# Mutating an antibody Fv against acylphosphatase

The target, an acylphosphatase from Alphaproteobacteria: MTDEVITRHVLISGRVQGVGYRAWCRREAEERGLSGWVRNRQNGDVEAVFSGPPEAVEAIILACRKGPGWARVDDVEIISDGAPIRGPFEMRATR

The starting Fv, with VH and VL each numbered sequentially: VH: EVQLVESGGGLVQPGGSLKLSCAASGFTFSKYAMNWVRQAPGKGLEWVARINEKLLLYDTYYADSVKDRFTISRDDSKNTAYLQMNNLKTEDTAVYYCARGARIRGTNLDYWGQGTLVTVSS VL: QTVVTQEPSLTVSPGGTVTLTCGSSTGAVDELYVANWVQQKPGQAPRGLIGSTSKRFSGTPARFSGSLLGGKAALTLSGVQPEDEAEYYCLLRVSPLPVFGGGTKLTVL

Backbone model:
Amino acid sequence: MTDEVITRHVLISGRVQGVGYRAWCRREAEERGLSGWVRNRQNGDVEAVFSGPPEAVEAIILACRKGPGWARVDDVEIISDGAPIRGPFEMRATR
Amino acid sequence: EVQLVESGGGLVQPGGSLKLSCAASGFTFSKYAMNWVRQAPGKGLEWVARINEKLLLYDTYYADSVKDRFTISRDDSKNTAYLQMNNLKTEDTAVYYCARGARIRGTNLDYWGQGTLVTVSS
Amino acid sequence: QTVVTQEPSLTVSPGGTVTLTCGSSTGAVDELYVANWVQQKPGQAPRGLIGSTSKRFSGTPARFSGSLLGGKAALTLSGVQPEDEAEYYCLLRVSPLPVFGGGTKLTVL
Repeated sequence: MTDEVITRHVLISGRVQGVGYRAWCRREAEERGLSGWVRNRQNGDVEAVFSGPPEAVEAIILACRKGPGWARVDDVEIISDGAPIRGPFEMRATR
Repeated sequence: EVQLVESGGGLVQPGGSLKLSCAASGFTFSKYAMNWVRQAPGKGLEWVARINEKLLLYDTYYADSVKDRFTISRDDSKNTAYLQMNNLKTEDTAVYYCARGARIRGTNLDYWGQGTLVTVSS
Repeated sequence: QTVVTQEPSLTVSPGGTVTLTCGSSTGAVDELYVANWVQQKPGQAPRGLIGSTSKRFSGTPARFSGSLLGGKAALTLSGVQPEDEAEYYCLLRVSPLPVFGGGTKLTVL
């Protein structure tokens, strides 16, 4: 068993704004004990960072492929790694 | 080290079918997205299809020009990606390359094979 | 639909510096919507050079650098060598599908 923390920066595309995606993502991250954040992008994408145990990070990325019931997720791309993040999972302003 | 070897190209008549293979070695195949890119004679590169890695449920994506005619697939137990090409047209004539998507950003094509030629003509 | 535009050809002297650009008809290239640069020498298979706009792949010479330039991706070759004569393709992720540019033929004279 590892104490390792990984951080993944993801970009989510499709009909993913205006469908409760960020609130759903925050709940999923909180239930899995993850740190990080989620925000809308002006081009219609959702951007998220997940930080925590590798198994939990991989699980939420998989869950993001489905999203909340009204979402149509076309792609989830892991766009970078990052330094560990601590603290509660946040919703950030649209960028 | 990392090697990608395409096979299955050849001469086929319009309306025909071919299945291309891309045999991979030197890396953990199931952790990488795989792509097909083609190059018509004297022309530039055209991205054709991508199949995601196991973590992303093997999702598939196609260029509009081949959608509903081509099917990308993979068999992780054989370290091989495939491109089933149906209802081939003369404009599908090209060298077909497989390319590995990088571990981060599966649309970053880091390693390429040598290509296999597909000729569609009467 | 989306067009990715590159200079059709450029010429540079050995030891010179040249910058190739890559732009999208539908949006600016930035830190999230990045470029992949691919080299193809005459008669050869393509080779990945740079991903994520600025990250050199293993084996890419240090004289190749990638950057953002005014909403476009840029590939700069400093101290160009004769073996750098090739065609250079830019691949942009244009959400959700990647699109290649038309390629830039670099001539080293």

All structures and effects on binding described here were computed, and none has been tested by experiment.

## Round 1: VL L32→D

VL L32, in CDR-L1, rested against target L11, R41, E47 and I79. Replacing it with aspartate was predicted to be deleterious, and the parent sequence was kept. The variant could not be placed reliably on the target, so its contacts were unknown. Aspartate probably gave up nonpolar contact with L11 and I79 while bringing a negative charge near E47.

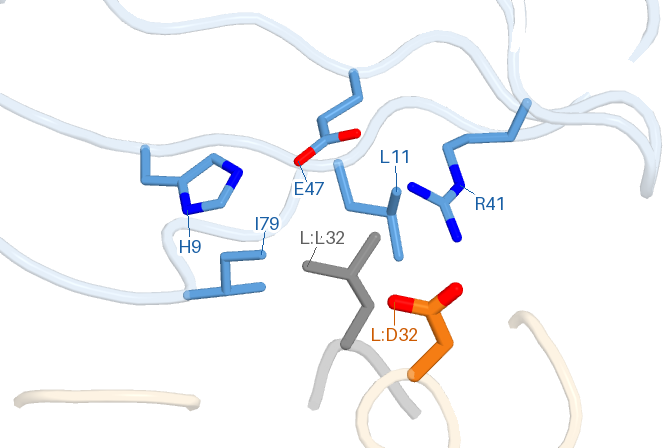
VL L32→D laid onto the parent's pose, with the old side chain in gray, the new one in orange and target H9, L11, R41, E47 and I79 in blue. Only one of the repeated predictions is pictured each time, with dashes for its possible hydrogen bonds; the text counts only contacts that most of the models share.

## Round 2: VH L55→Y

This mutation put tyrosine in place of a CDR-H2 leucine that touched E58 on a target helix. Predicted binding was essentially unchanged, and leucine stayed. The tyrosine kept the E58 contact and also reached target I78, while VL R93 stopped packing against target E77. The gain and the loss may have offset each other.

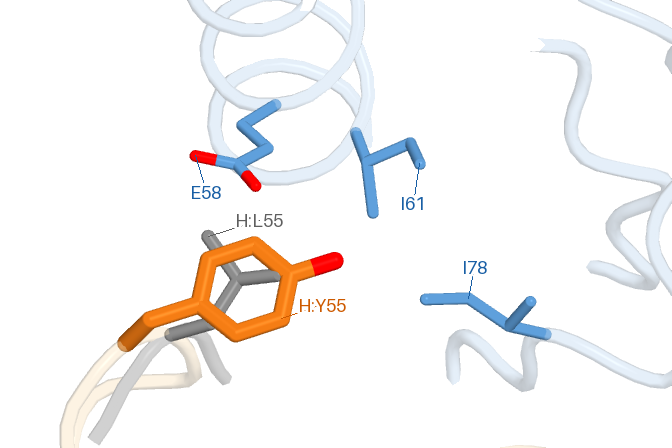
VH L55→Y beside target E58, I61 and I78.

## Round 3: VH I104→N

In CDR-H3, VH I104 lay along target strand residues I79, S80 and D81. The asparagine variant was expected to be a weaker binder and was set aside. Its position on the target was uncertain. Asparagine is close to isoleucine in size, but it is polar and differently shaped, which likely made it a poorer match for this surface.

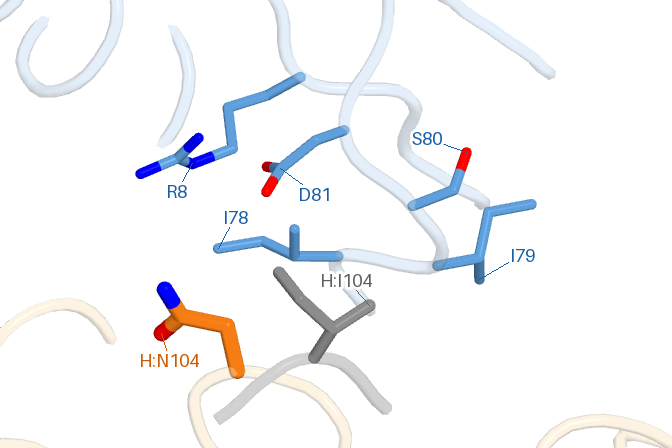
VH I104→N laid onto the parent's pose, with target R8, I78, I79, S80 and D81.

## Round 4: VL Y33→L

VL Y33, in CDR-L1, touched target L11 and N43 and hydrogen-bonded to N43 and D45. Leucine here was predicted to be neutral and was not adopted. It made no lasting contact with the target, but VH I104 gained contact with target R8, and VL E31 formed a salt bridge with target R41. Either these compensated, or the tyrosine's bonds had contributed little, as often happens when water can supply equivalent partners.

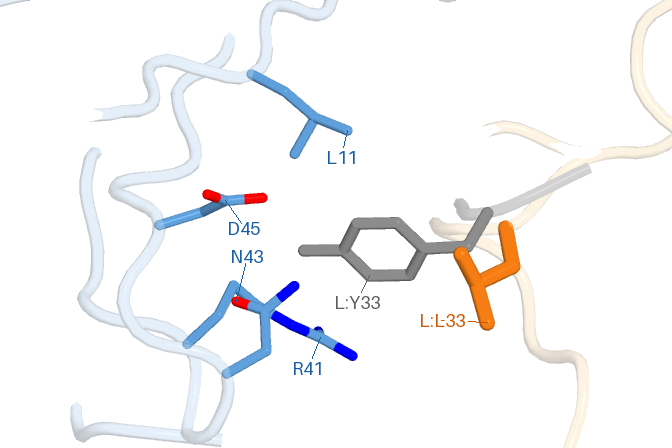
VL Y33→L near target L11, R41, N43 and D45.

## Round 5: VH R105→P

VH R105, in CDR-H3, leaned on target I79 and shared a backbone-to-backbone hydrogen bond with I78. With proline in its place, predicted binding was greatly improved, and the variant became the parent sequence.

Proline only grazed target E77, I78 and I79, and the backbone bond was gone. Elsewhere, VH I104 settled against target R8, VH T107 against E77 and VL R93 against L11, while VL Y33 lost its L11 contact and its hydrogen bonds. Proline's own contacts did not explain the result. Its ring restricts the backbone, so it may have held the loop in a shape that suited its neighbors.

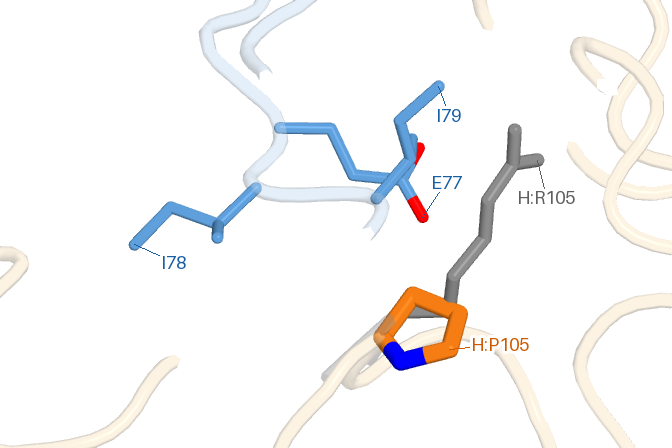
VH R105→P alongside target E77, I78 and I79.

## Round 6: VH D59→T

VH D59, in CDR-H2, formed a salt bridge with R65 on the target helix. The change to threonine was computed to be strongly unfavorable, so aspartate remained. Threonine hardly reached R65, and nearby VH L57 lost contact with it too. The salt bridge probably provided attraction while also positioning the long arginine side chain for packing.

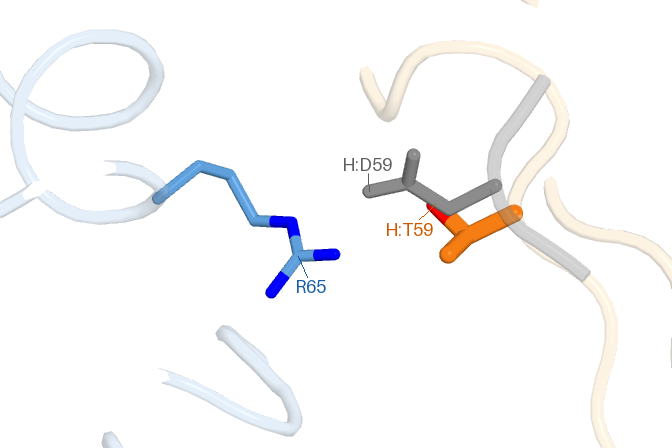
VH D59→T opposite target R65.

## Round 7: VH T107→F

Phenylalanine replaced VH T107, a CDR-H3 residue that sat against target strand residue E77 and hydrogen-bonded to it. Predicted binding was sharply reduced, and the mutation was dropped. No dependable model of the complex emerged. The phenyl ring could not supply the hydrogen bond and may have been too bulky for the site.

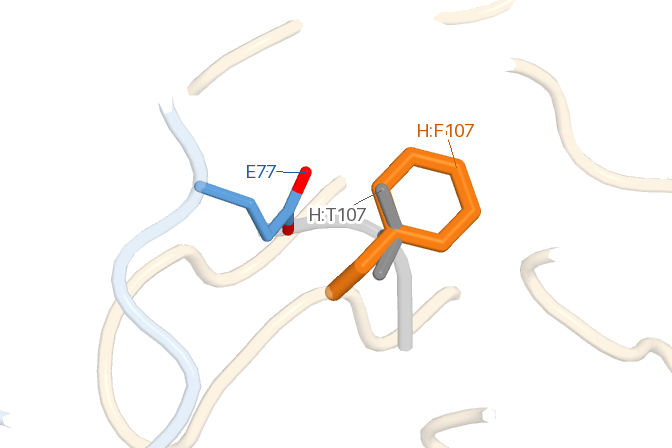
VH T107→F next to target E77.

## Round 8: VH L55→N + VL R93→K

Asparagine replaced VH L55, which touched target E58. Lysine replaced VL R93 in CDR-L3, which lay against target L11 and formed salt bridges with D45 and E77. The double mutant was expected to be a much weaker binder and was not kept.

Its placement on the target was unresolved, and neither mutation could be blamed alone. Asparagine offers less nonpolar surface than leucine. Lysine keeps the positive charge but lacks the broad, flat group that lets arginine span separate carboxylates.

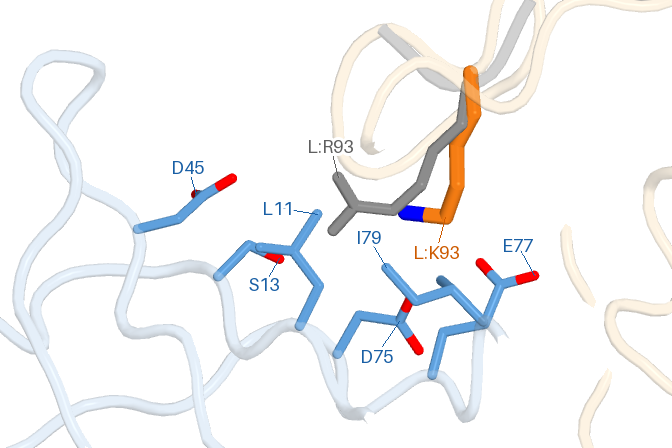
VL R93→K among target L11, S13, D45, D75, E77 and I79.

## Round 9: VL R93→Y

VL R93, with its contacts to target L11, D45 and E77, was next changed to tyrosine. This was predicted to be highly deleterious, and arginine stayed. The modeled complex was too uncertain to reveal new contacts. Removing a positive charge from between acidic target residues was a likely cause.

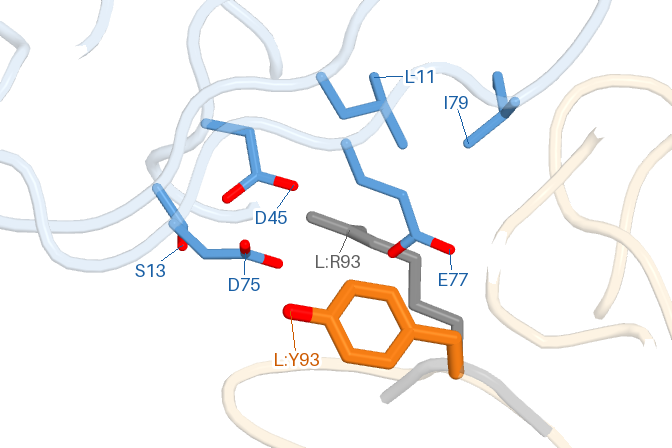
VL R93→Y laid onto the parent's pose, with target L11, S13, D45, D75, E77 and I79.

## Round 10: VH T107→R

Arginine took the place of VH T107, the hydrogen-bond partner of target E77. The mutation was computed to be very unfavorable, leaving the parent sequence as it was. Arginine nevertheless packed against E77 and formed salt bridges with target D75 and E77, so the contacts did not account for the outcome. Fitting a long, flexible side chain where a compact one had been may have cost more than the charge pairing returned.

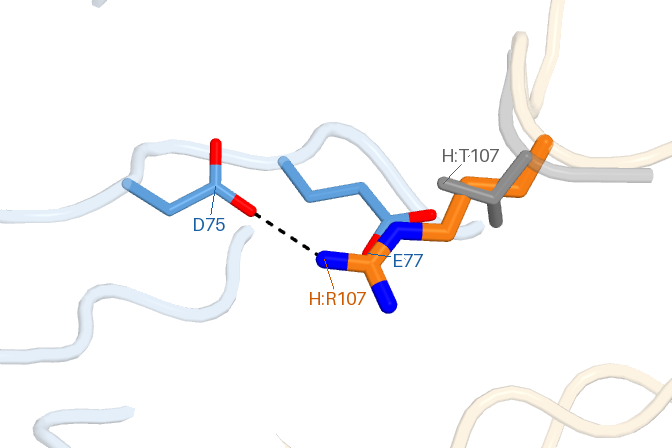
VH T107→R with target D75 and E77.

## Round 11: VH I104→V

VH I104 now touched target R8 and the strand from I78 to D81. When it was shortened to valine, predicted binding was greatly reduced, so isoleucine was retained. The variant had no reliable bound position. Valine is also nonpolar and β-branched, so this result and round 3 together suggested that the site needed isoleucine's full reach and shape.

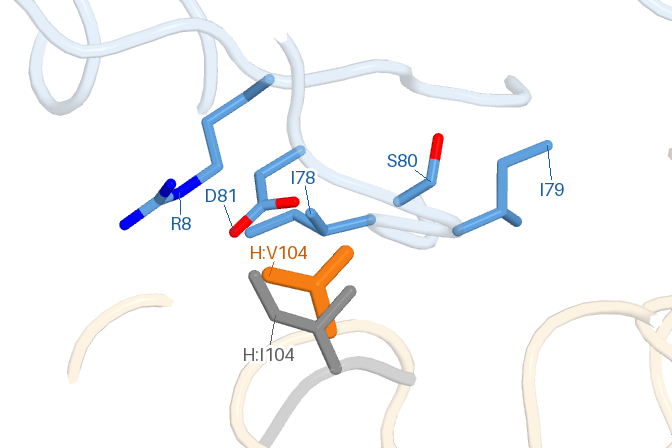
VH I104→V beside target R8, I78, I79, S80 and D81.

## Round 12: VH L55→Y + VH T107→S

This round changed VH L55, next to target E58, and VH T107, bonded to target E77. The pair was predicted to be strongly deleterious and was discarded.

Tyrosine touched E58 and hydrogen-bonded to its backbone, but serine made no persistent contact, and VH I104 slipped off target I79. Since the tyrosine had been neutral in round 2, the loss of threonine's methyl group was the likelier cause, although that earlier test used a different parent sequence.

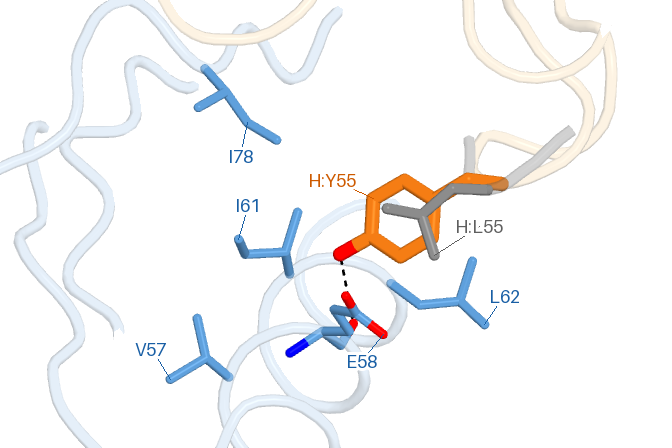
VH L55→Y near target V57, E58, I61, L62 and I78.

## Round 13: VL S95→D

VL S95, in CDR-L3, hydrogen-bonded to target strand residue D45. The aspartate variant was expected to be a far weaker binder and was not carried forward. The new carboxylate sat close to D45, probably turning an attraction into a repulsion. Other contacts shifted too: VH R50 lost its salt bridge to target D75, VH I104 its contact with I79 and VH T107 its hydrogen bond to E77. VH D59 also ended up near the like charge of target D75.

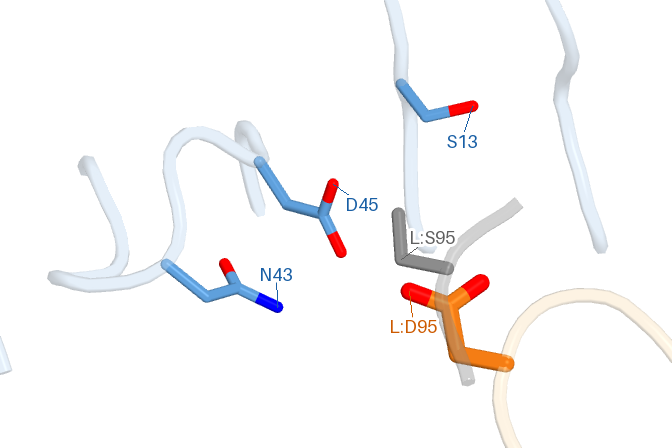
VL S95→D with target S13, N43 and D45.

## Round 14: VH T107→H

Histidine was substituted for VH T107, again facing target E77. The change was computed to be highly unfavorable, and threonine stayed. Histidine preserved both the hydrogen bond and the packing against E77, so lost contacts were not the explanation. Taken with the phenylalanine, arginine and serine variants, this suggested that threonine's small, branched shape mattered, perhaps to the conformation of CDR-H3.

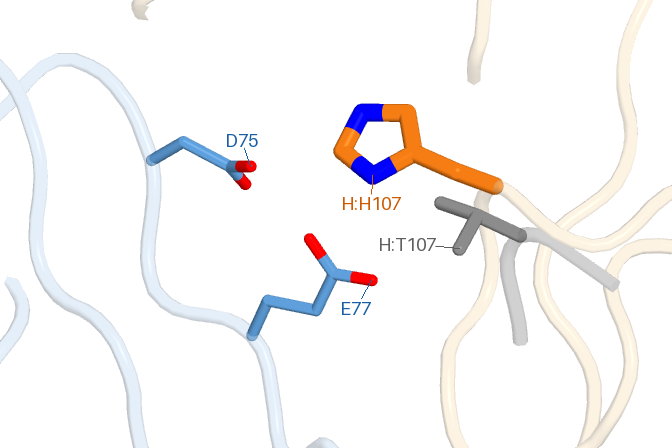
VH T107→H near target D75 and E77.

## Round 15: VH L55→F

Phenylalanine replaced VH L55, whose contact with the target helix was at E58. Predicted binding was improved, and the mutation joined the parent sequence. The ring kept E58 and extended to target I61 and L62, likely burying more of the helix's nonpolar face. Tyrosine had not packed this way in rounds 2 or 12, possibly because its hydroxyl favored another orientation.

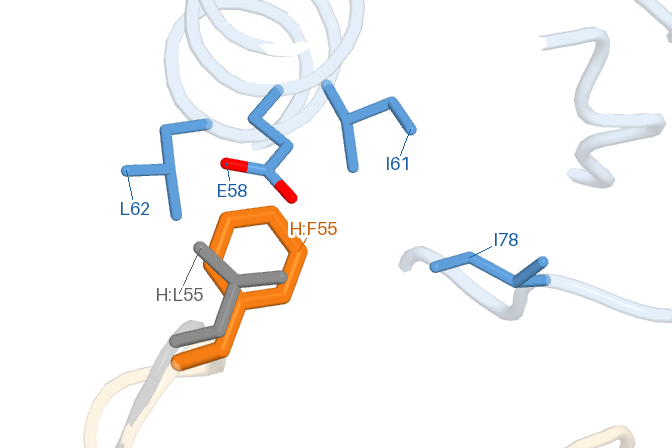
VH L55→F beside target E58, I61, L62 and I78.

## Round 16: VH L56→F

The next CDR-H2 residue, VH L56, only brushed target I61, R65 and V76. Phenylalanine at this position was predicted to be neutral, and the parent sequence stood. The ring packed against I61 on the helix and V76 and I78 on the strand. The fuller contact did not register in the outcome, perhaps because accommodating the ring carried a cost of its own.

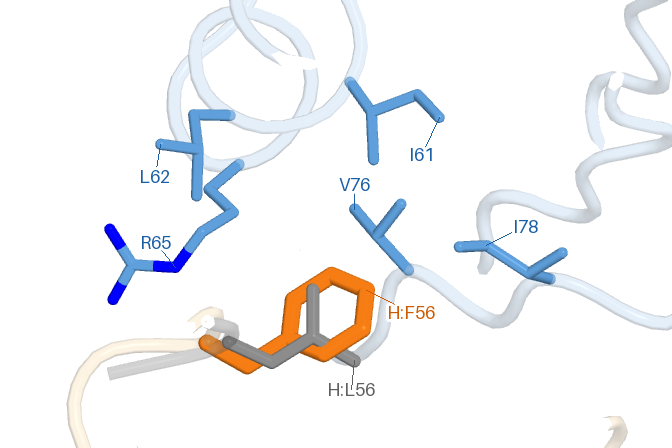
VH L56→F among target I61, L62, R65, V76 and I78.

## Round 17: VH N52→K + VH L56→F

The same replacement of the loosely engaged VH L56 was combined with lysine at VH N52, a CDR-H2 residue with no stable target contact. The pair was predicted to be beneficial, and both mutations were kept.

VH F56 again met target I61, V76 and I78. VH K52 formed salt bridges with target D75 and E77 and hydrogen-bonded to the V76 backbone. Around it, VH R50 switched from D75 to E77, VL R93 paired with D75, and the VH G106 backbone bonded to E77 as VH T107 lost its contacts there. Comparison with round 16 pointed to the lysine as the difference, probably through charge complementarity. It was never tested without F56, so it may have depended on that ring.

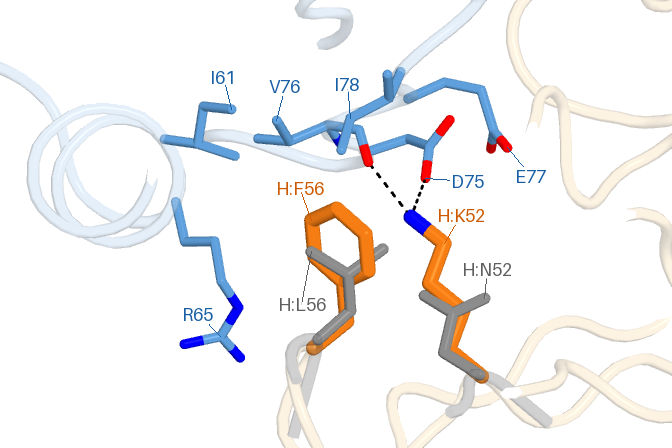
VH N52→K + VH L56→F with target I61, R65, D75, V76, E77 and I78.

## The final design

The best design came from round 17 and carried VH N52→K + VH L55→F + VH L56→F + VH R105→P, with VL unchanged. It was expected to be a much stronger binder than the starting Fv, and its interface was modeled with confidence.

Its sequence: VH: EVQLVESGGGLVQPGGSLKLSCAASGFTFSKYAMNWVRQAPGKGLEWVARIKEKFFLYDTYYADSVKDRFTISRDDSKNTAYLQMNNLKTEDTAVYYCARGARIPGTNLDYWGQGTLVTVSS VL: QTVVTQEPSLTVSPGGTVTLTCGSSTGAVDELYVANWVQQKPGQAPRGLIGSTSKRFSGTPARFSGSLLGGKAALTLSGVQPEDEAEYYCLLRVSPLPVFGGGTKLTVL

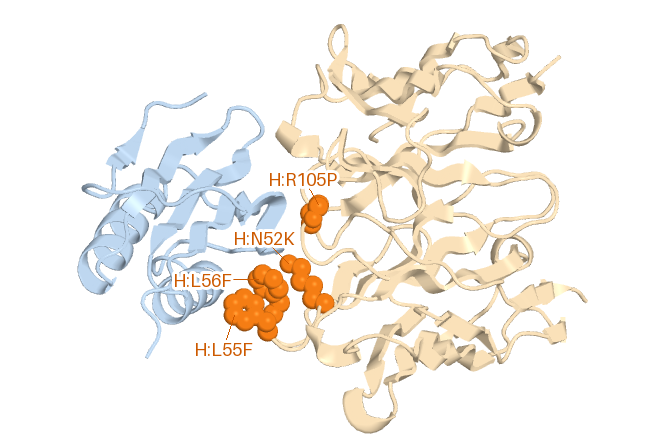
The whole final complex, with the target in pale blue, the Fv in pale orange and the side chains that differ from the start as orange spheres.

## What this target wants from a binder

The predictions favored positive charge facing the target's acidic strand residues D45, D75 and E77, supplied by VH R50, VH K52 and VL R93. They also favored a small, neutral hydrogen-bonding residue at VL 95 beside target D45, and an acid at VH 59 opposite target R65.

Nonpolar side chains surrounded this charged center. The preferred ones were phenylalanine at VH 55 on target I61 and L62, isoleucine at VH 104 along I78 to D81, and leucine at VL 32 on L11. Phenylalanine at VH 56 fitted between helix and strand, though it was neutral alone. In CDR-H3, the models favored proline at VH 105 and threonine at VH 107, apparently more for shape than for direct contact.

The predictions argued against acids at VL 32 or VL 95, loss of charge at VH 59 or VL 93, a shorter or polar residue at VH 104, and bulk at VH 107, even when the larger side chain formed salt bridges.